# Shaping a minibinder against a Marivita Hpt domain

How can a small protein grip a surface where oily and charged side chains sit side by side? That was the problem posed by this Hpt domain-containing protein from Marivita sp. Its helices offered leucines, valines and alanines to cover, interspersed with polar groups that are costly to strip of water. Every structure and binding effect described here was predicted by computation, not measured.

The target sequence was: MAVAAPEYIDPSSLAELRAVLDAEVLLGLMSKFIQDTETGLDTVEQGTSSDMEMAEILHKIAGSAAALGVVRFRQELIAAENALRNGQNTQANELIEGLRSTWNETKNRLNAAL

The starting binder, of 63 residues, was: MSKKEKYIKALIKLGKILSSRLRRILENDDGDYDSEDAYRDISYFYDAMQFFIEVIEEEEEKE

Computed backbone of the complex, before any changes:
């Protein structure tokens, strides 16, 4: 088994959701996740929030990502959250700068999976 | 089955999955799992559950 790159979305998690939710409910979950993530990243990127406020925003998105089987973006969210909470400002800034790119690819894959 | 019943059954199934994973973590960790790890995982499961509840409640109001 190759461990080449972190997957963006866990296909078994998404299949579980499809098995228990009708398409309209699943679409609603994905739409809300996308909206909340866009709002949260916009807020963090403004640079007007404290480290702890940013950490809380990333924490909540990471929880929603877990619910939808979003793996790579969640890992990056957790890393950035931890850097913020630990006062590692340079590392946190670098990790936060990378979030938008991973998010854009995640969003594309979520939309394609519908 | 009504749309409301589907949402309730979906929430129960998802809650069981999350609850079972959390119980497995608490009972059968590999020995490196401390109380901070548990708090973090419980917090993430709580937030994930709240996310599902919010969406389902939003859909219920549209009926």

The binder's first helix lay along the target's stretch from E16 to V25, while its second reached from L29 and K32 across to I78. Each variant was built on, and compared with, the best design so far, which we will call the baseline.

## F52->Y

F52->Y, placed in the baseline, left predicted binding where it was. In the binder's second helix, phenylalanine had touched the target's L17, L29 and A67. Tyrosine lost L17, but its hydroxyl allowed a hydrogen bond to the backbone of A67, perhaps an even trade. The baseline stood.

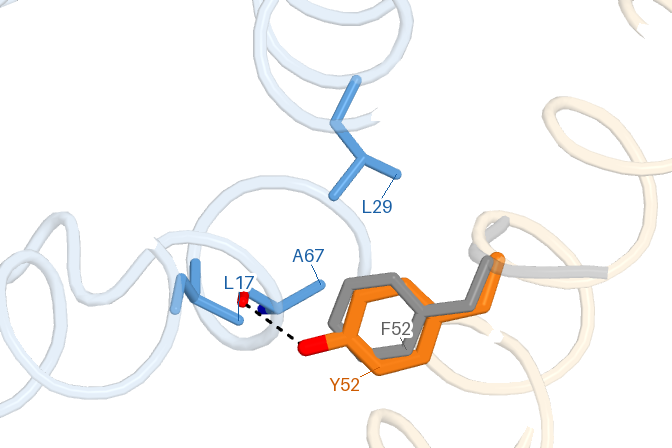
F52->Y beside target L17, L29 and A67, with the old side chain gray, the new one orange and target residues blue. Throughout, dashed lines are the polar contacts of just the one model drawn; some don't hold up in repeat predictions, and the text doesn't count them.

## K3->R

The K3->R variant was predicted to bind about as well as the baseline, and was not kept. Lysine, at the start of the first helix, had formed a salt bridge with target E24. Arginine made no lasting contact, suggesting that this bridge contributed little.

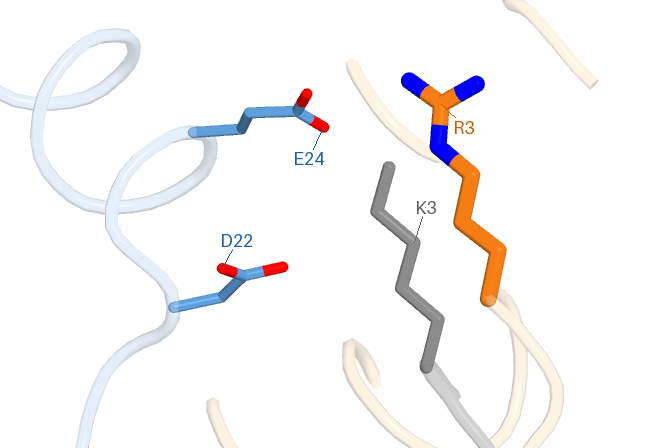
K3->R with target D22 and E24.

## K13->A

The computed interaction was essentially unaffected by K13->A. This first-helix lysine had rested against target V20, but the alanine variant could not be placed reliably, so we cannot say that the contact was dispensable. Lysine stayed.

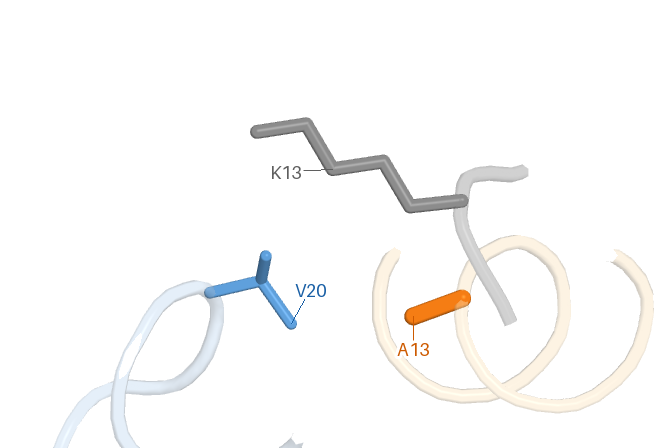
K13->A with target V20.

## K3->R, Y7->L and A10->Q

Together, K3->R, Y7->L and A10->Q shifted predicted binding favorably. Along the first helix, R3 again gave up the bridge to target E24, and L7 only grazed V25, which tyrosine had covered. Where alanine had just brushed target L21, Q10 lay against L21 and D22, hydrogen bonding to both the side chain and backbone of D22. Binder Y44 also gained contact with target A62.

Glutamine's reach and amide group offer a plausible explanation, but no variant isolated its contribution. All three mutations entered the baseline.

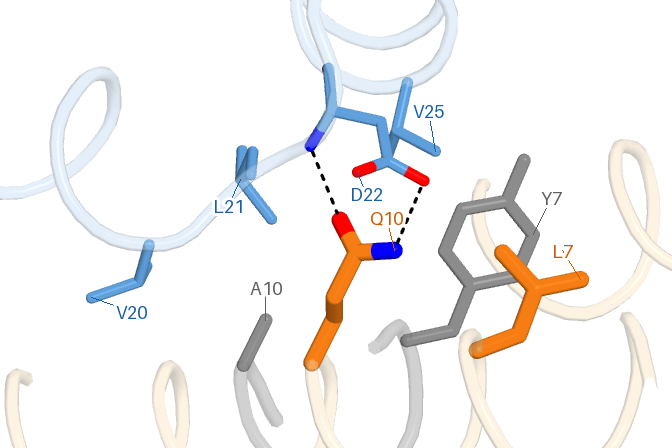
A10->Q and Y7->L with target V20, L21, D22 and V25.

## I17->L

The I17->L variant was a weaker predicted binder and was dropped. Isoleucine, in the first helix, had touched target E16 and V20, whereas leucine kept only E16. The two are isomers, so the branch nearer the backbone was probably what let isoleucine meet V20.

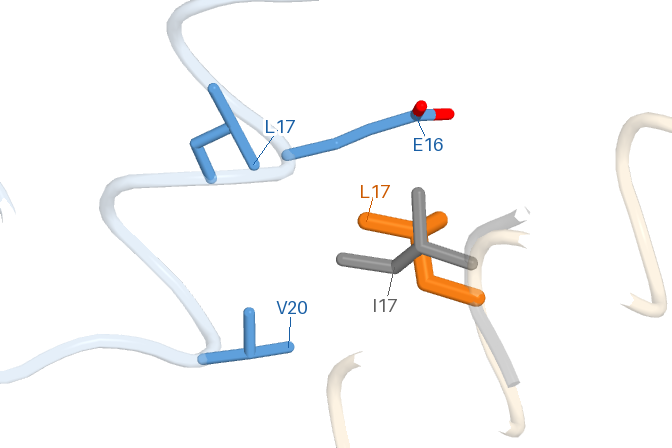
I17->L with target E16, L17 and V20.

## R23->E

The modelled interaction was about the same with R23->E. Neither side chain at this first-helix position held on to the target, which may be why reversing the charge mattered so little. The baseline kept arginine.

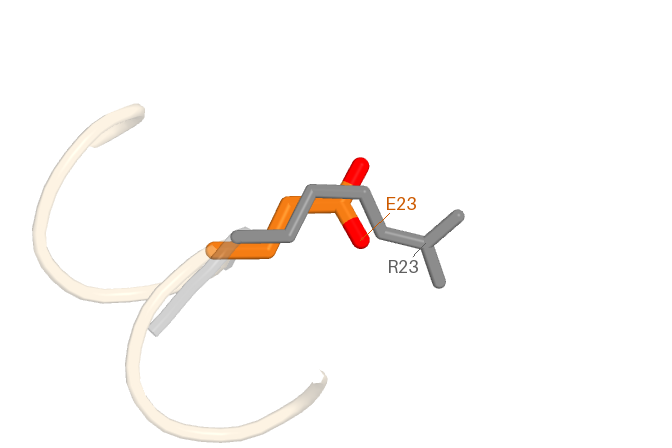
R23->E, with no target residue close enough to draw.

## R21->K

R21->K left expected binding roughly unchanged and was not adopted. From the first helix, arginine had touched target S13, formed a salt bridge with E16 and hydrogen bonded to the backbones of S13, A66 and A67. Lysine made only a hydrogen bond to S13.

Elsewhere, binder K6 gained a salt bridge with target D22 and binder D47 met target K60, while binder A48 lost target A67. The gains may have offset the losses, or a positive, hydrogen-bonding tip may have been enough.

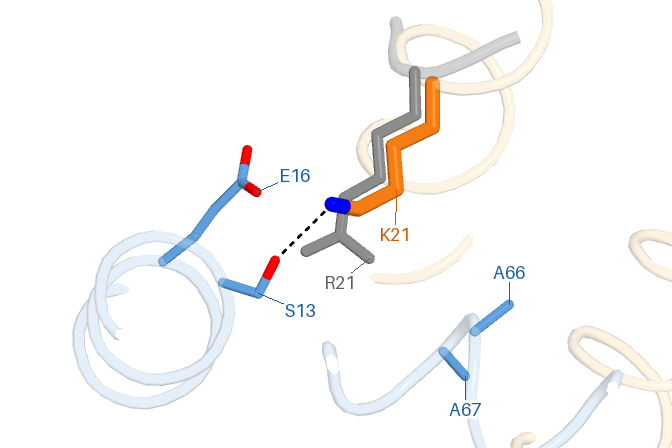
R21->K with target S13, E16, A66 and A67.

## Y44->I

The Y44->I variant was a stronger predicted binder and became the baseline. In the second helix, tyrosine had spread across target H59, A62, G63, R74 and I78 and hydrogen bonded to E81. Isoleucine touched just A62 and I78. Contacts alone did not explain the gain, though a compact hydrocarbon may have suited this nonpolar pair better than a bulky ring.

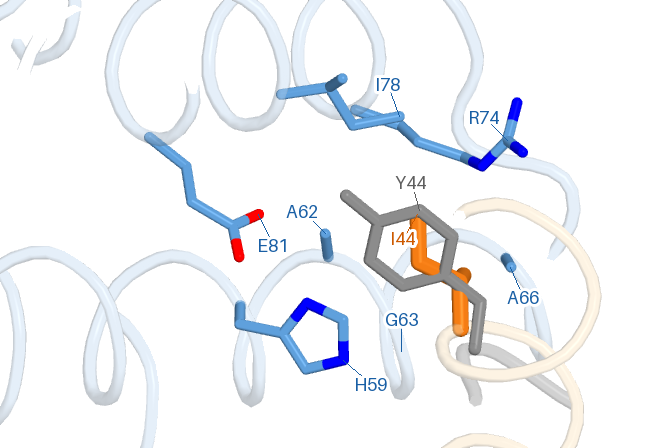
Y44->I with target H59, A62, G63, A66, R74, I78 and E81.

## I17->L with I44 in place

The predicted interaction suffered when I17->L was tried on the new baseline. Leucine once more held target E16 and lost V20, although binder I44 picked up target R74. The repeat supported the idea that shape mattered at position 17, and isoleucine remained.

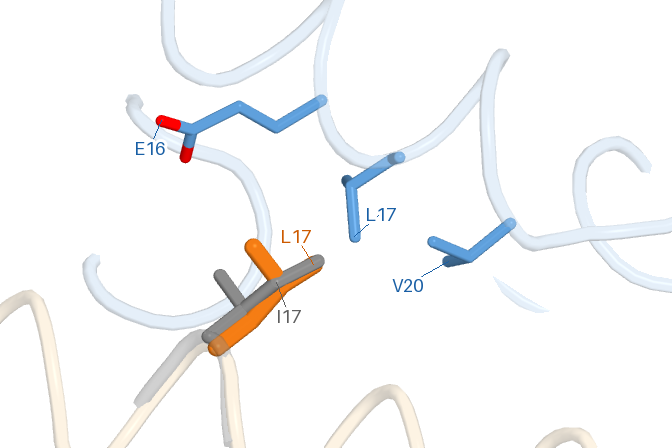
I17->L with target E16, L17 and V20.

## I44->Q

I44->Q shifted computed binding unfavorably and was set aside. Glutamine kept target A62 and hydrogen bonded to R74, but lost I78. Binder V55 also gained target G28. Both tyrosine and glutamine had thus offered a hydrogen bond here yet fared worse than isoleucine, suggesting that a snug nonpolar fit counted for more.

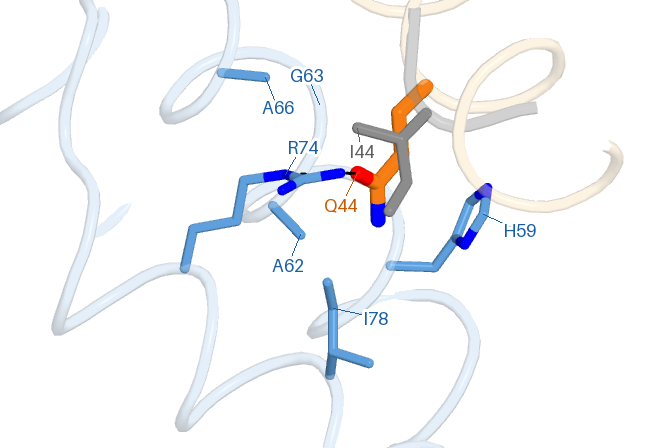
I44->Q with target H59, A62, G63, A66, R74 and I78.

## F51->S

The F51->S variant was predicted to be a far weaker binder and was discarded. This second-helix ring had nestled among target L29, K32, F33, S64, A67 and L68. With serine, the binder's placement became uncertain. A small polar side chain presumably left that largely hydrophobic pocket unfilled.

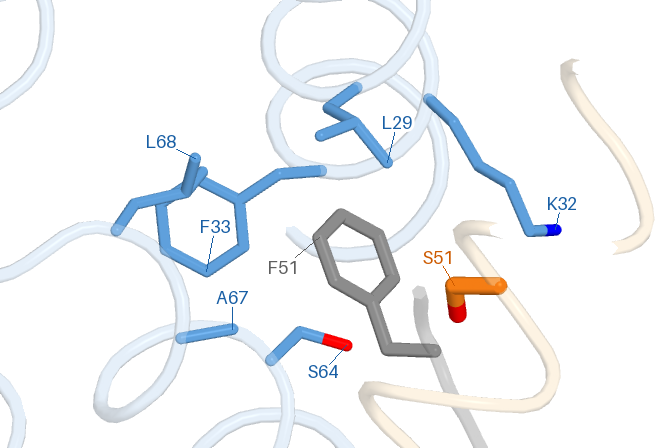
F51->S with target L29, K32, F33, S64, A67 and L68.

## R21->L

The modelled interaction suffered badly with R21->L, so arginine stayed. No dependable arrangement of the complex emerged, and leucine could supply neither arginine's salt bridge to target E16 nor its hydrogen bonds to the target backbone. Since lysine had been tolerated, the likely need was a long, positive hydrogen-bond donor.

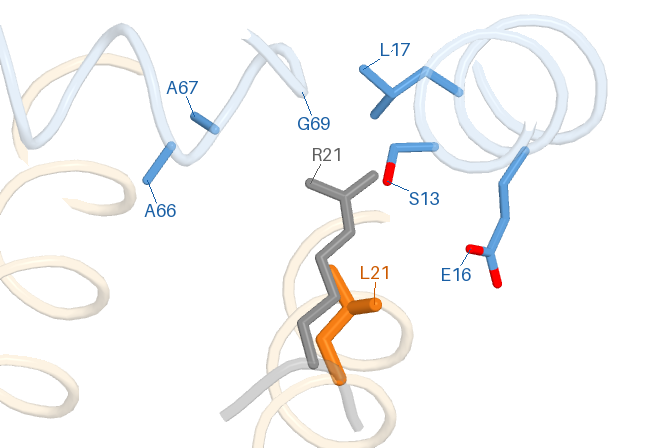
R21->L with target S13, E16, L17, A66, A67 and G69.

## F52->Y on the later baseline

This time F52->Y shifted predicted binding favorably, and it was carried forward. Tyrosine again kept target L29 and A67, gave up L17 and hydrogen bonded to the A67 backbone. Binder R21 lost its own bond to that backbone, and binder V55 gained target G28.

The local exchange was the same as before, so it did not explain the different outcome. The intervening mutations may have changed how the binder sat.

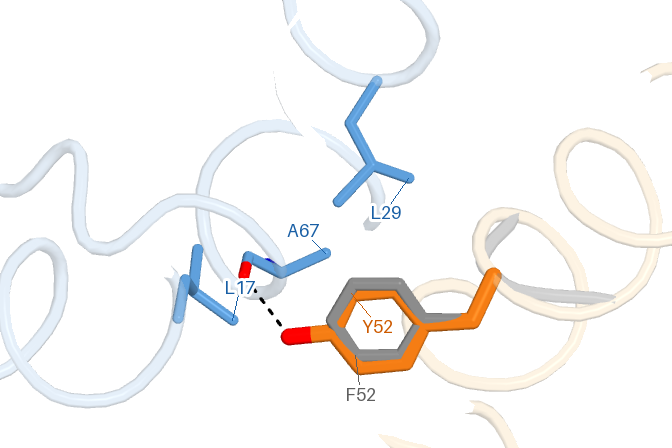
F52->Y with target L17, L29 and A67.

## D32->N

The D32->N variant was expected to be an equally effective binder and was not retained. This binder loop position had no stable contact with the target as either acid or amide, so removing its charge apparently mattered little.

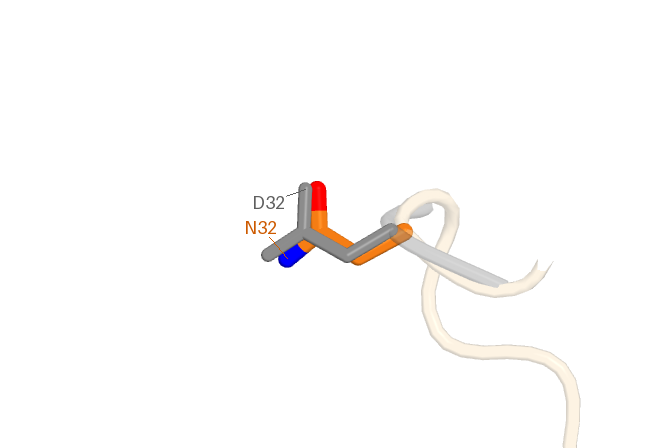
D32->N, with no target residue close enough to draw.

## R40->E

The computed interaction suffered greatly with R40->E, and the baseline held. Arginine, in the second helix, had hydrogen bonded to target N82. Glutamate found no steady partner, although binder E54 gained a salt bridge with target K60. The lost bond alone seems too little to explain this, and adding negative charge opposite an acidic target may have contributed.

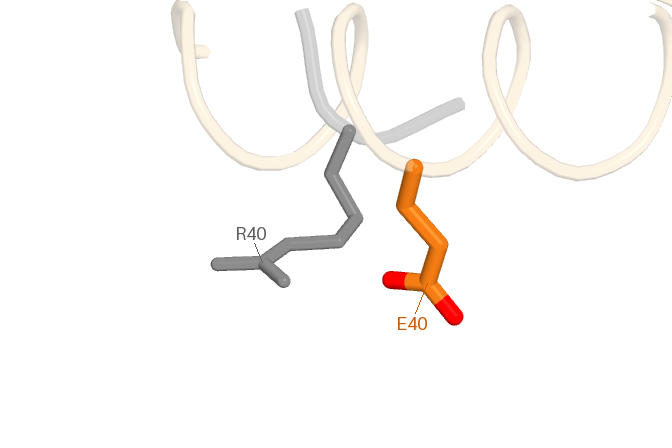
R40->E, with the old binder laid onto the new pose and no target residue close enough to draw.

## F51->V

F51->V shifted predicted binding sharply for the worse and was rejected. As with serine, the complex could not be modelled with confidence. Valine is hydrophobic, but was probably too short to span the pocket that phenylalanine had filled between target L29, F33 and L68.

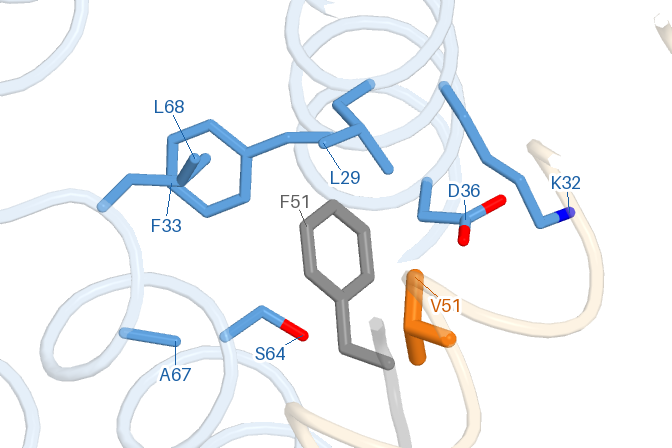
F51->V with target L29, K32, F33, D36, S64, A67 and L68.

## The resulting design

The best design carried K3->R, Y7->L, A10->Q, Y44->I and F52->Y. It was predicted to bind far better than the start, with a confidently modelled interface.

Its sequence was: MSRKEKLIKQLIKLGKILSSRLRRILENDDGDYDSEDAYRDISIFYDAMQFYIEVIEEEEEKE

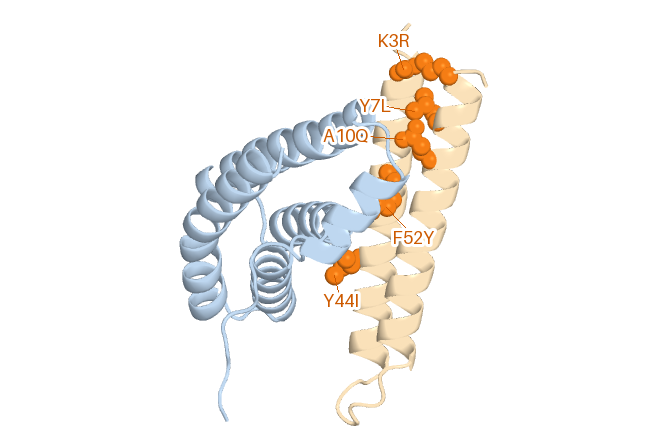
The final complex, with the target pale blue, the binder pale orange and side chains that differ from the start as orange spheres.

## What this target wants

On the binder's second helix, the predictions favored a large hydrophobic ring at 51, a compact nonpolar side chain at 44 against target I78, and arginine at 40 toward target N82. Tyrosine at 52, bonded to the target's A67 backbone, helped only in the later design. Binder S43 and D47 met target H59, and binder E54 and E58 paired with target K32, though none of these was varied.

On the first helix, the predictions favored isoleucine at 17 against target V20 and a long, positive side chain at 21 near target S13 and E16. Glutamine at 10, facing target D22, was supported only as part of a combined change.

The choices to avoid, by these predictions, were small side chains at 51, leucine at 17 or 21, glutamate at 40, and bulky or polar side chains at 44.